The target is a bacterial HEPN domain-containing protein: MDDPKIELVQSWLTKARNDLGSARRLASDPEPYLDIAIYHCQQAAEKALKEFLVYHDIEFEKNHNLSILVDLCKGIEPSFQLFDDAAATLTPYATGYRYPNEFFEPNPDEQEVKEAIQLAQQIFDFIRDHLPEAARPRIK

The starting binder is a 69-residue miniprotein: MEKVNLSDEEIQWLADQIEYLPFDMIKNSEVYQEKDGDVTIYQIELRGGYWLFKAYDDGSPPSMRYQDR

The site has two parts. The target's helices present Pro4, Lys5, Leu8, Trp12, Glu51 and Val54, with Asp2 nearby at the N-terminus. Beside them, a largely acidic loop runs from target Asp57 to Lys62. The binder's fourth strand lies along that loop, with backbone hydrogen bonds from binder Pro62 and Met64 to target Lys62 and Phe60, while binder Tyr20, Leu21 and Met25 face the helices.

Every structure and outcome here is a computer prediction of the interface, and none is a laboratory measurement. Each mutant carries substitutions in the binder and is compared with the working design, the best one so far.

## Mutant 1: Tyr20→His

The sequence containing Tyr20→His is predicted to bind more tightly. The tyrosine rests against target Trp12 and Lys50, with a backbone hydrogen bond to Trp12. Histidine gives up that bond but lies against target Leu8, Trp12 and Glu51, hydrogen-bonding to the last. A smaller ring that can satisfy the carboxylate probably suits this partly polar patch. His20 enters the working design.

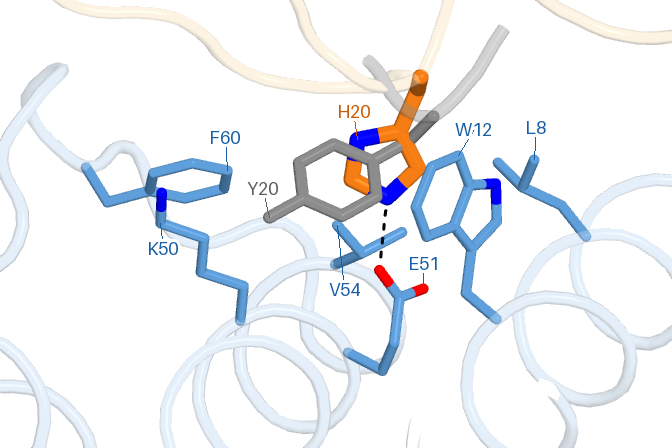
Tyr20→His near target Leu8, Trp12, Lys50 and Glu51, with the old side chain gray, the new one orange and target residues blue. In every panel, a dashed line is a polar contact in that particular model; only those that persist from model to model count as bonds in the text.

## Mutant 2: Lys54→Met

As I read the prediction, Lys54→Met is a loss for binding. On the binder's third strand, Lys54 forms a salt bridge with target Glu59. Methionine still reaches the glutamate but offers it neither a charge nor a hydrogen bond, which likely explains the cost. Lys54 stays.

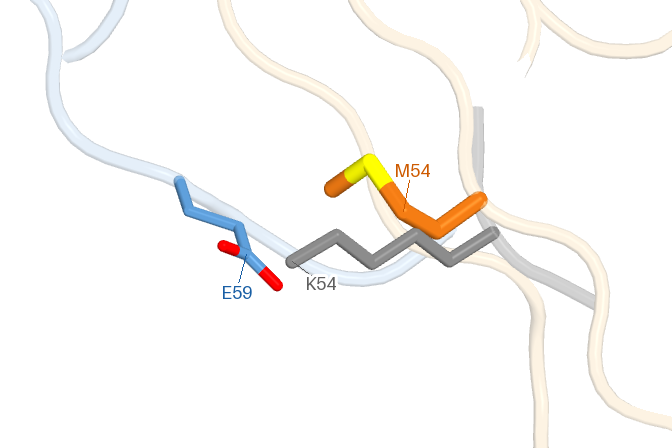
Lys54→Met beside target Glu59.

## Mutant 3: Glu19→Lys and Tyr56→Phe

With Glu19→Lys and Tyr56→Phe, predicted binding is far looser. Binder Glu19 sits near the like-charged target Glu46, and binder Tyr56 only grazes target Glu59, so both changes look harmless. Yet the mutant finds no reliable placement. The old contacts don't explain this, and I cannot say which substitution is responsible. Both are dropped.

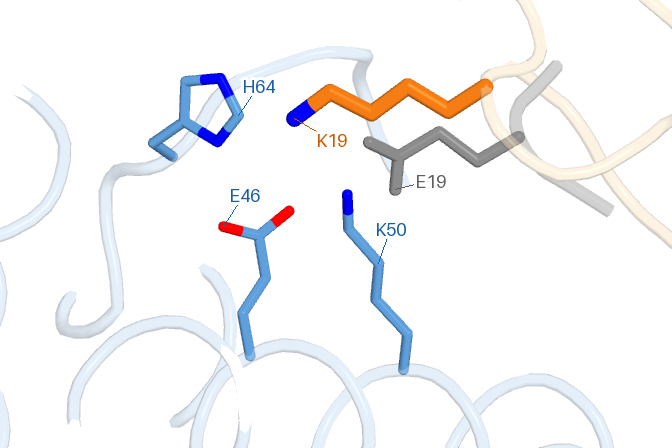
Glu19→Lys near target Glu46, Lys50 and His64, with the mutant laid onto the earlier design's pose.

## Mutant 4: His20→Thr and Ser63→Pro

Once His20→Thr and Ser63→Pro are made, binding is expected to fall sharply. No convincing complex emerges. Binder His20 and Ser63 hydrogen-bond to target Glu51 and Glu59, respectively. Threonine may be too short to replace the ring, and proline removes a hydroxyl while probably distorting the fourth strand. Either could be at fault, and neither is kept.

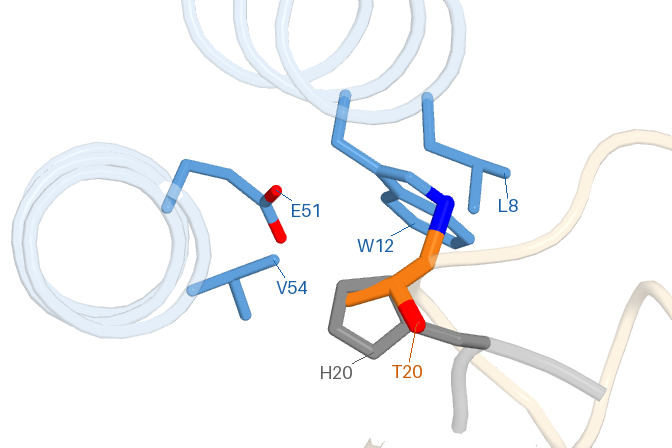
His20→Thr near target Leu8, Trp12, Glu51 and Val54.

## Mutant 5: Gln17→Arg

If Gln17→Arg is introduced, the predicted verdict is weaker binding. From the binder's first helix, Gln17 hydrogen-bonds to target Lys62. Arginine merely leans on that lysine, plausibly because it cannot accept the bond and brings a like charge. Gln17 stays.

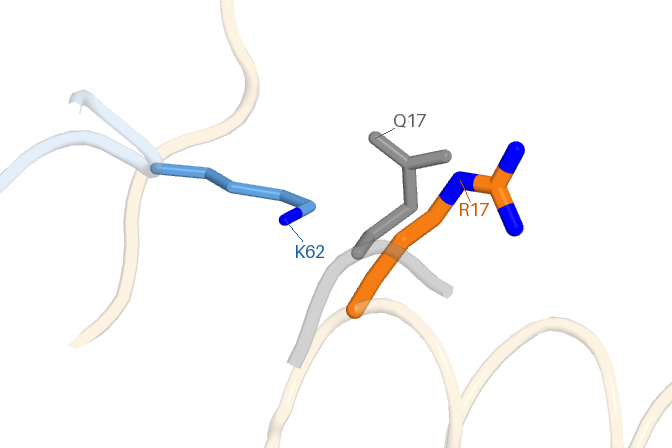
Gln17→Arg beside target Lys62.

## Mutant 6: Ser63→Val and Arg65→Val

Set against the working design, the mutant with Ser63→Val and Arg65→Val is predicted to be a far weaker binder. Its position on the target is uncertain. Valine favors strands, but it can neither copy the serine's hydrogen bond to target Glu59 nor span target Asp57, Ile58 and Glu59 as the arginine does. The two effects cannot be separated, and both substitutions are discarded.

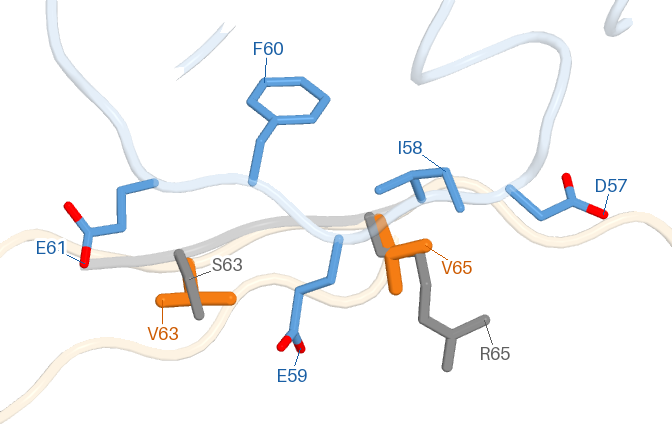
Ser63→Val and Arg65→Val along target Asp57 to Glu61.

## Mutant 7: Asp68→Ser

The sequence containing Asp68→Ser is predicted to bind more tightly. At the end of the fourth strand, binder Asp68 has a salt bridge to target Lys5 but also sits near target Asp3. Serine hydrogen-bonds to Lys5 and gains a backbone hydrogen bond with target Asp57, which binder Gln67 now bonds to as well. Shedding a negative charge probably lets the strand settle among these acids. Ser68 is carried forward.

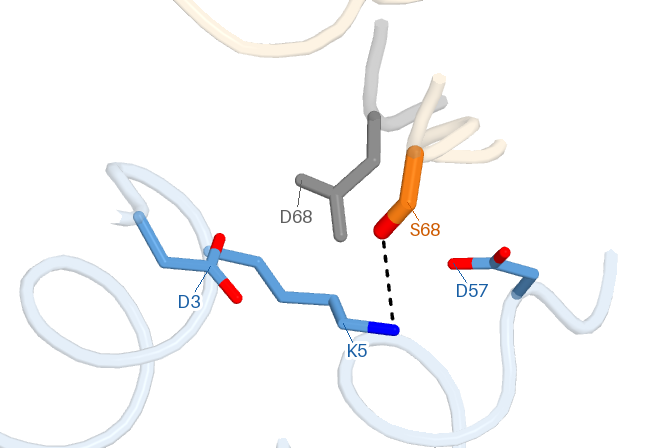
Asp68→Ser among target Asp3, Lys5 and Asp57.

## Mutant 8: Gly48→Trp

To my eye, Gly48→Trp is a large predicted loss for binding. This binder loop glycine has no steady target contact. Tryptophan reaches target Pro4, but binder Ser68 loses its backbone bond with target Asp57. The loop may need glycine's flexibility, or the bulky ring may nudge the binder out of place. Gly48 stays.

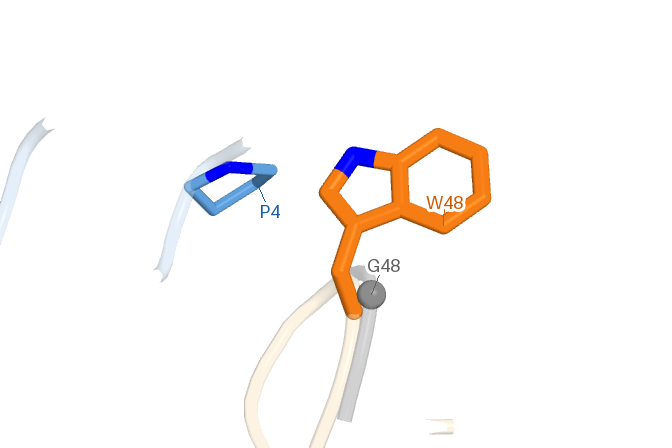
Gly48→Trp beside target Pro4.

## Mutant 9: Arg65→Phe

For Arg65→Phe, the prediction is much looser binding. Binder Arg65 here lies across target Ile58 and Glu59, whereas phenylalanine touches only Glu59. Binder Gln67 and Ser68 also lose their hydrogen bonds to the target. I suspect this ring covers too little of the loop to hold the strand's end down. Arg65 stays.

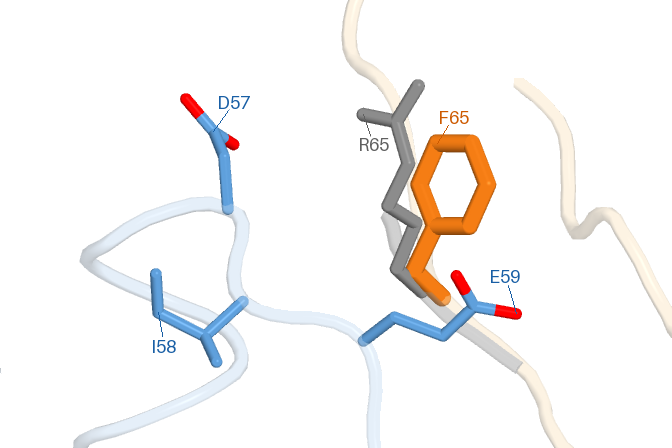
Arg65→Phe against target Asp57, Ile58 and Glu59.

## Mutant 10: Tyr66→Lys

Once Tyr66→Lys is in place, binding is expected to drop steeply. Binder Tyr66, on the fourth strand, rests against target Lys5, and the mutant has no dependable pose. Replacing a ring with a flexible positive chain beside another lysine probably costs packing and adds repulsion. The substitution is dropped.

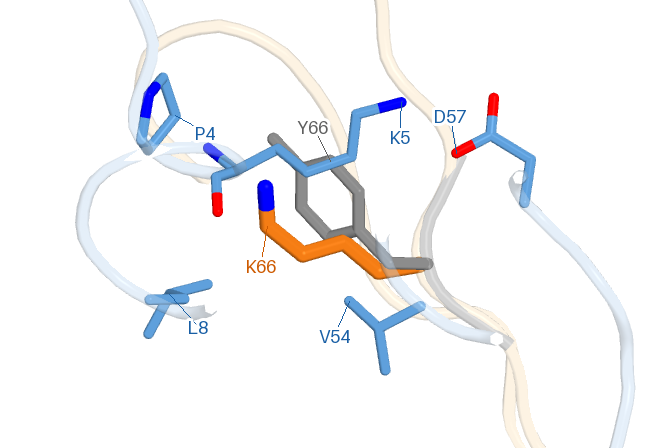
Tyr66→Lys near target Lys5, Leu8, Val54 and Asp57, with the mutant laid onto the earlier design's pose.

## Mutant 11: Tyr66→His

If Tyr66→His is introduced, the predicted verdict is improved binding. Where tyrosine only leans on target Lys5, histidine makes side-chain and backbone hydrogen bonds with it and also touches target Leu8 and Val54. A compact, mostly neutral polar ring seems to fit better, even though binder Ser68 loses its hydrogen bonds in this model. His66 joins the working design.

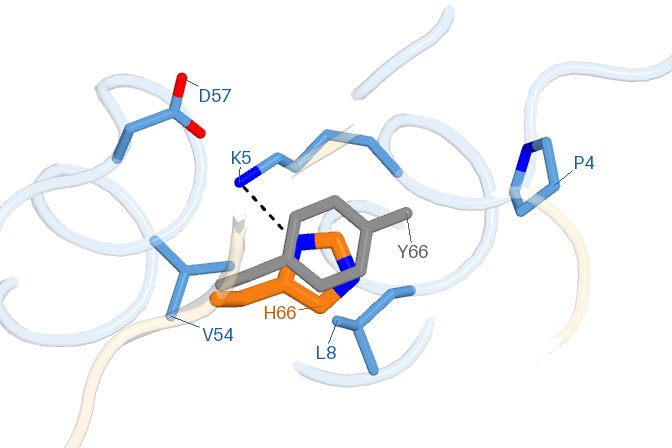
Tyr66→His near target Lys5, Leu8, Val54 and Asp57.

## Mutant 12: Arg65→Trp

Compared with the working design, Arg65→Trp is predicted to give an equivalent binder. Tryptophan covers target Asp57, Ile58 and Glu59, just as arginine now does. Taken with the phenylalanine result, this suggests that reach, and perhaps a polar NH group, matters more here than positive charge. With nothing gained, Arg65 stays.

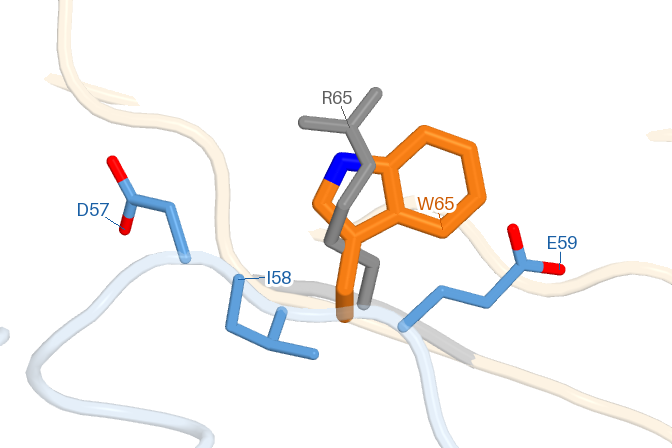
Arg65→Trp against target Asp57, Ile58 and Glu59.

## Mutant 13: Pro61→Asp

The sequence containing Pro61→Asp is predicted to bind about as tightly as before. Both residues touch target Glu61 from the binder loop preceding the fourth strand. Aspartate adds a like charge without evident cost, perhaps because water screens it at the interface's edge. Pro61 is retained.

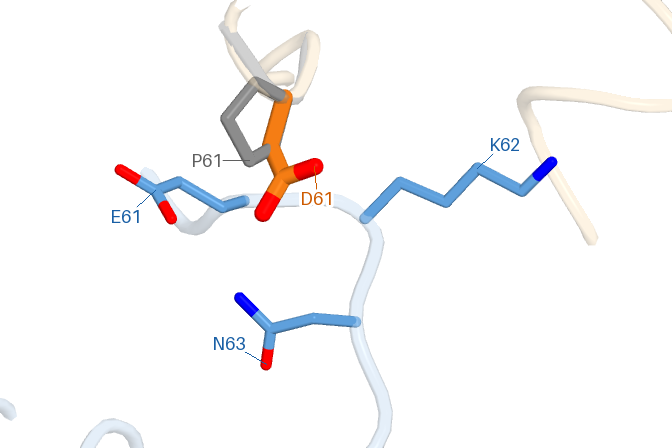
Pro61→Asp near target Glu61, Lys62 and Asn63.

## Mutant 14: Lys54→Glu

The way I see it, Lys54→Glu is a predicted loss for binding. The salt bridge to target Glu59 gives way to two neighboring carboxylates. Like methionine, glutamate has no hydrogen bond to donate, and it presumably adds repulsion too. Lys54 stays.

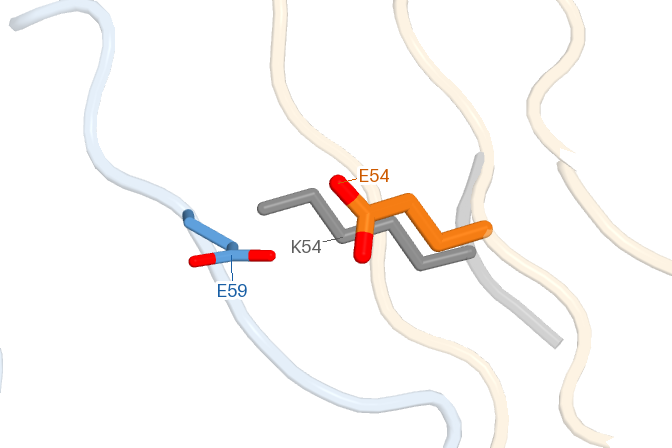
Lys54→Glu beside target Glu59.

## Mutant 15: His20→Met and Gln33→Arg

With His20→Met and Gln33→Arg, the prediction is tighter binding. Methionine gives up the hydrogen bond to target Glu51 and the contact with target Leu8. It lies across target Trp12, Glu51 and Val54 and restores the backbone bond to Trp12. Binder Met25 and Leu46 also regain contact with target Leu8 and Pro4, respectively.

Binder position 33, on the first strand, has no steady target contact before or after. A flexible hydrophobic chain fitting the helices is therefore an attractive explanation, but neither substitution is tested alone. Both are carried forward.

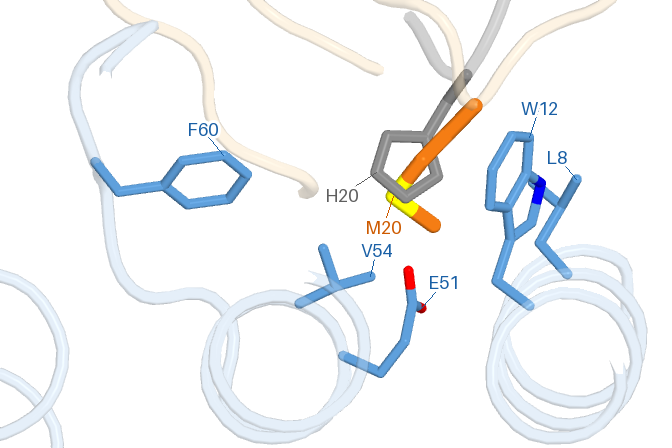
His20→Met near target Leu8, Trp12, Glu51 and Val54.

## Mutant 16: Met20→Trp and Ser68→Lys

Once Met20→Trp and Ser68→Lys are combined, binding is expected to decrease greatly. The mutant has no trustworthy placement. Tryptophan may be too bulky for methionine's place against target Trp12. Binder Ser68 by now hydrogen-bonds to target Lys5 and Asp57, and a lysine there could repel Lys5. The blame cannot be assigned, and both are dropped.

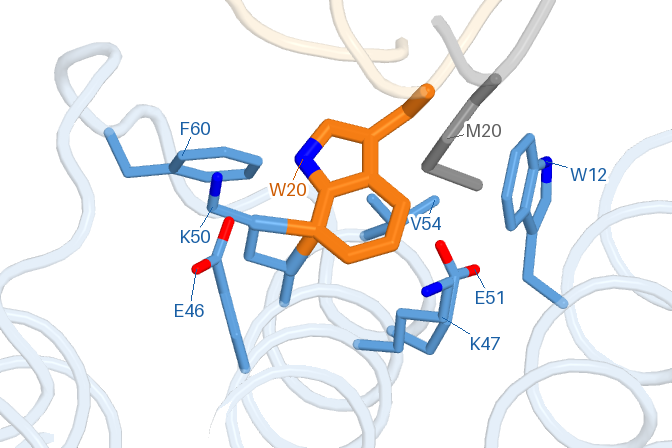
Met20→Trp near target Trp12, Lys50, Glu51 and Val54.

## Mutant 17: Met64→Leu

If Met64→Leu is introduced, the predicted verdict is impaired binding. Leucine preserves the backbone hydrogen bond and side-chain contact with target Phe60 but no longer reaches target Lys62. Binder Ser63 also loses touch with target Glu61. Methionine's longer, unbranched chain appears to fit this stretch better, so Met64 stays.

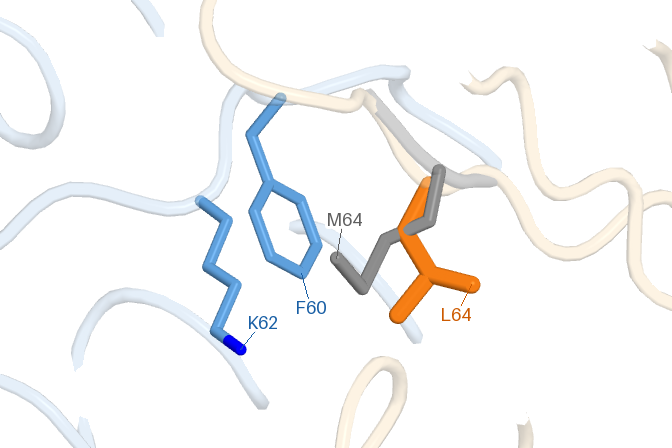
Met64→Leu beside target Phe60 and Lys62.

## Mutant 18: Met25→Leu

Against the working design, the Met25→Leu mutant is predicted to be an equivalent binder. From the binder's second helix, methionine rests on target Leu8, which leucine only brushes. That contact seems to contribute little. Met25 is retained.

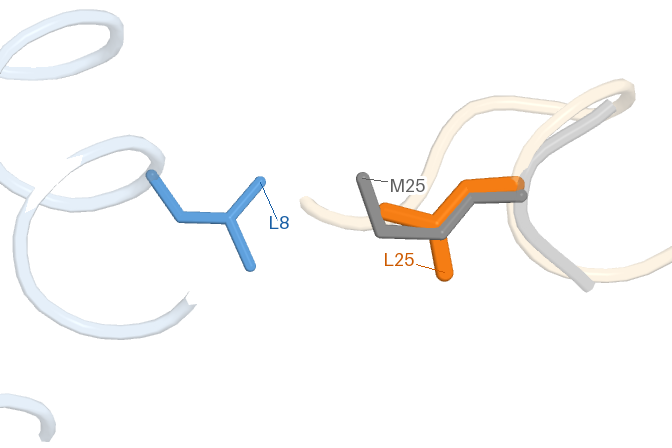
Met25→Leu beside target Leu8.

## Mutant 19: Lys54→Gln

The sequence containing Lys54→Gln is predicted to bind with essentially unchanged tightness. Glutamine replaces the salt bridge to target Glu59 with a hydrogen bond. Since methionine and glutamate both do worse, the position seems to need a donor, charged or not. Lys54 stays.

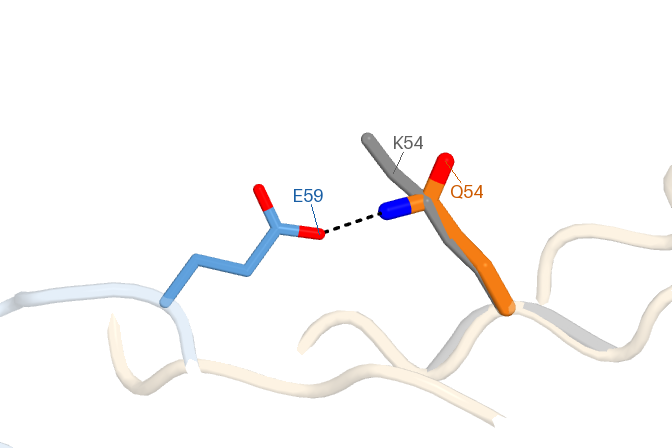
Lys54→Gln beside target Glu59.

## The final design

The best design overall is mutant 15, which differs from the start by Tyr20→Met, Gln33→Arg, Tyr66→His and Asp68→Ser. Its interface is modelled with confidence, and it is predicted to bind far better than the starting binder.

Its sequence is: MEKVNLSDEEIQWLADQIEMLPFDMIKNSEVYREKDGDVTIYQIELRGGYWLFKAYDDGSPPSMRHQSR

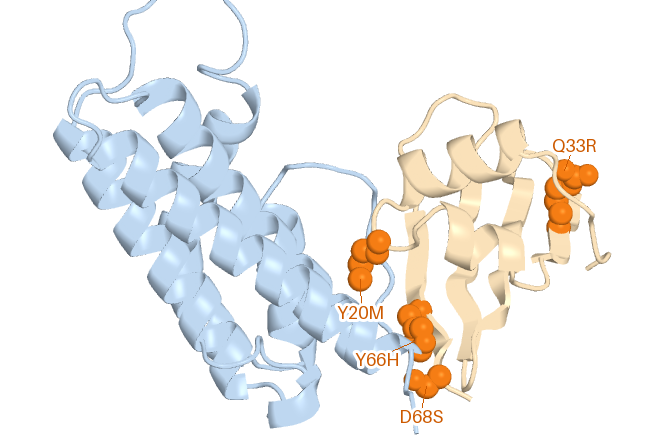
The whole final complex, with the target pale blue, the binder pale orange and the side chains that differ from the start as orange spheres.

## What this target wants

The predictions favor a binder strand paired with the target's acidic loop, held by backbone bonds to target Phe60 and Lys62. On that strand, binder position 64 prefers methionine to leucine, and position 65 wants a far-reaching side chain, arginine or tryptophan, across target Asp57 to Glu59. Target Glu59 is best met by hydrogen-bond donors: lysine or glutamine at binder position 54, supported by binder Ser63, which is never changed alone.

Near target Lys5 and Asp57, the models favor compact, neutral hydrogen-bonding residues, namely binder His66 and Ser68. Against the helical patch around target Trp12, histidine improves on tyrosine at binder position 20. Methionine does better still, though only tested alongside binder Arg33. Binder positions 25 and 61 tolerate the changes tried.

The predictions argue against positive charges facing target Lys5 or Lys62, as at binder positions 66 and 17. They also disfavor a hydrophobic or acidic residue at binder position 54, phenylalanine at 65, and tryptophan in place of binder Gly48.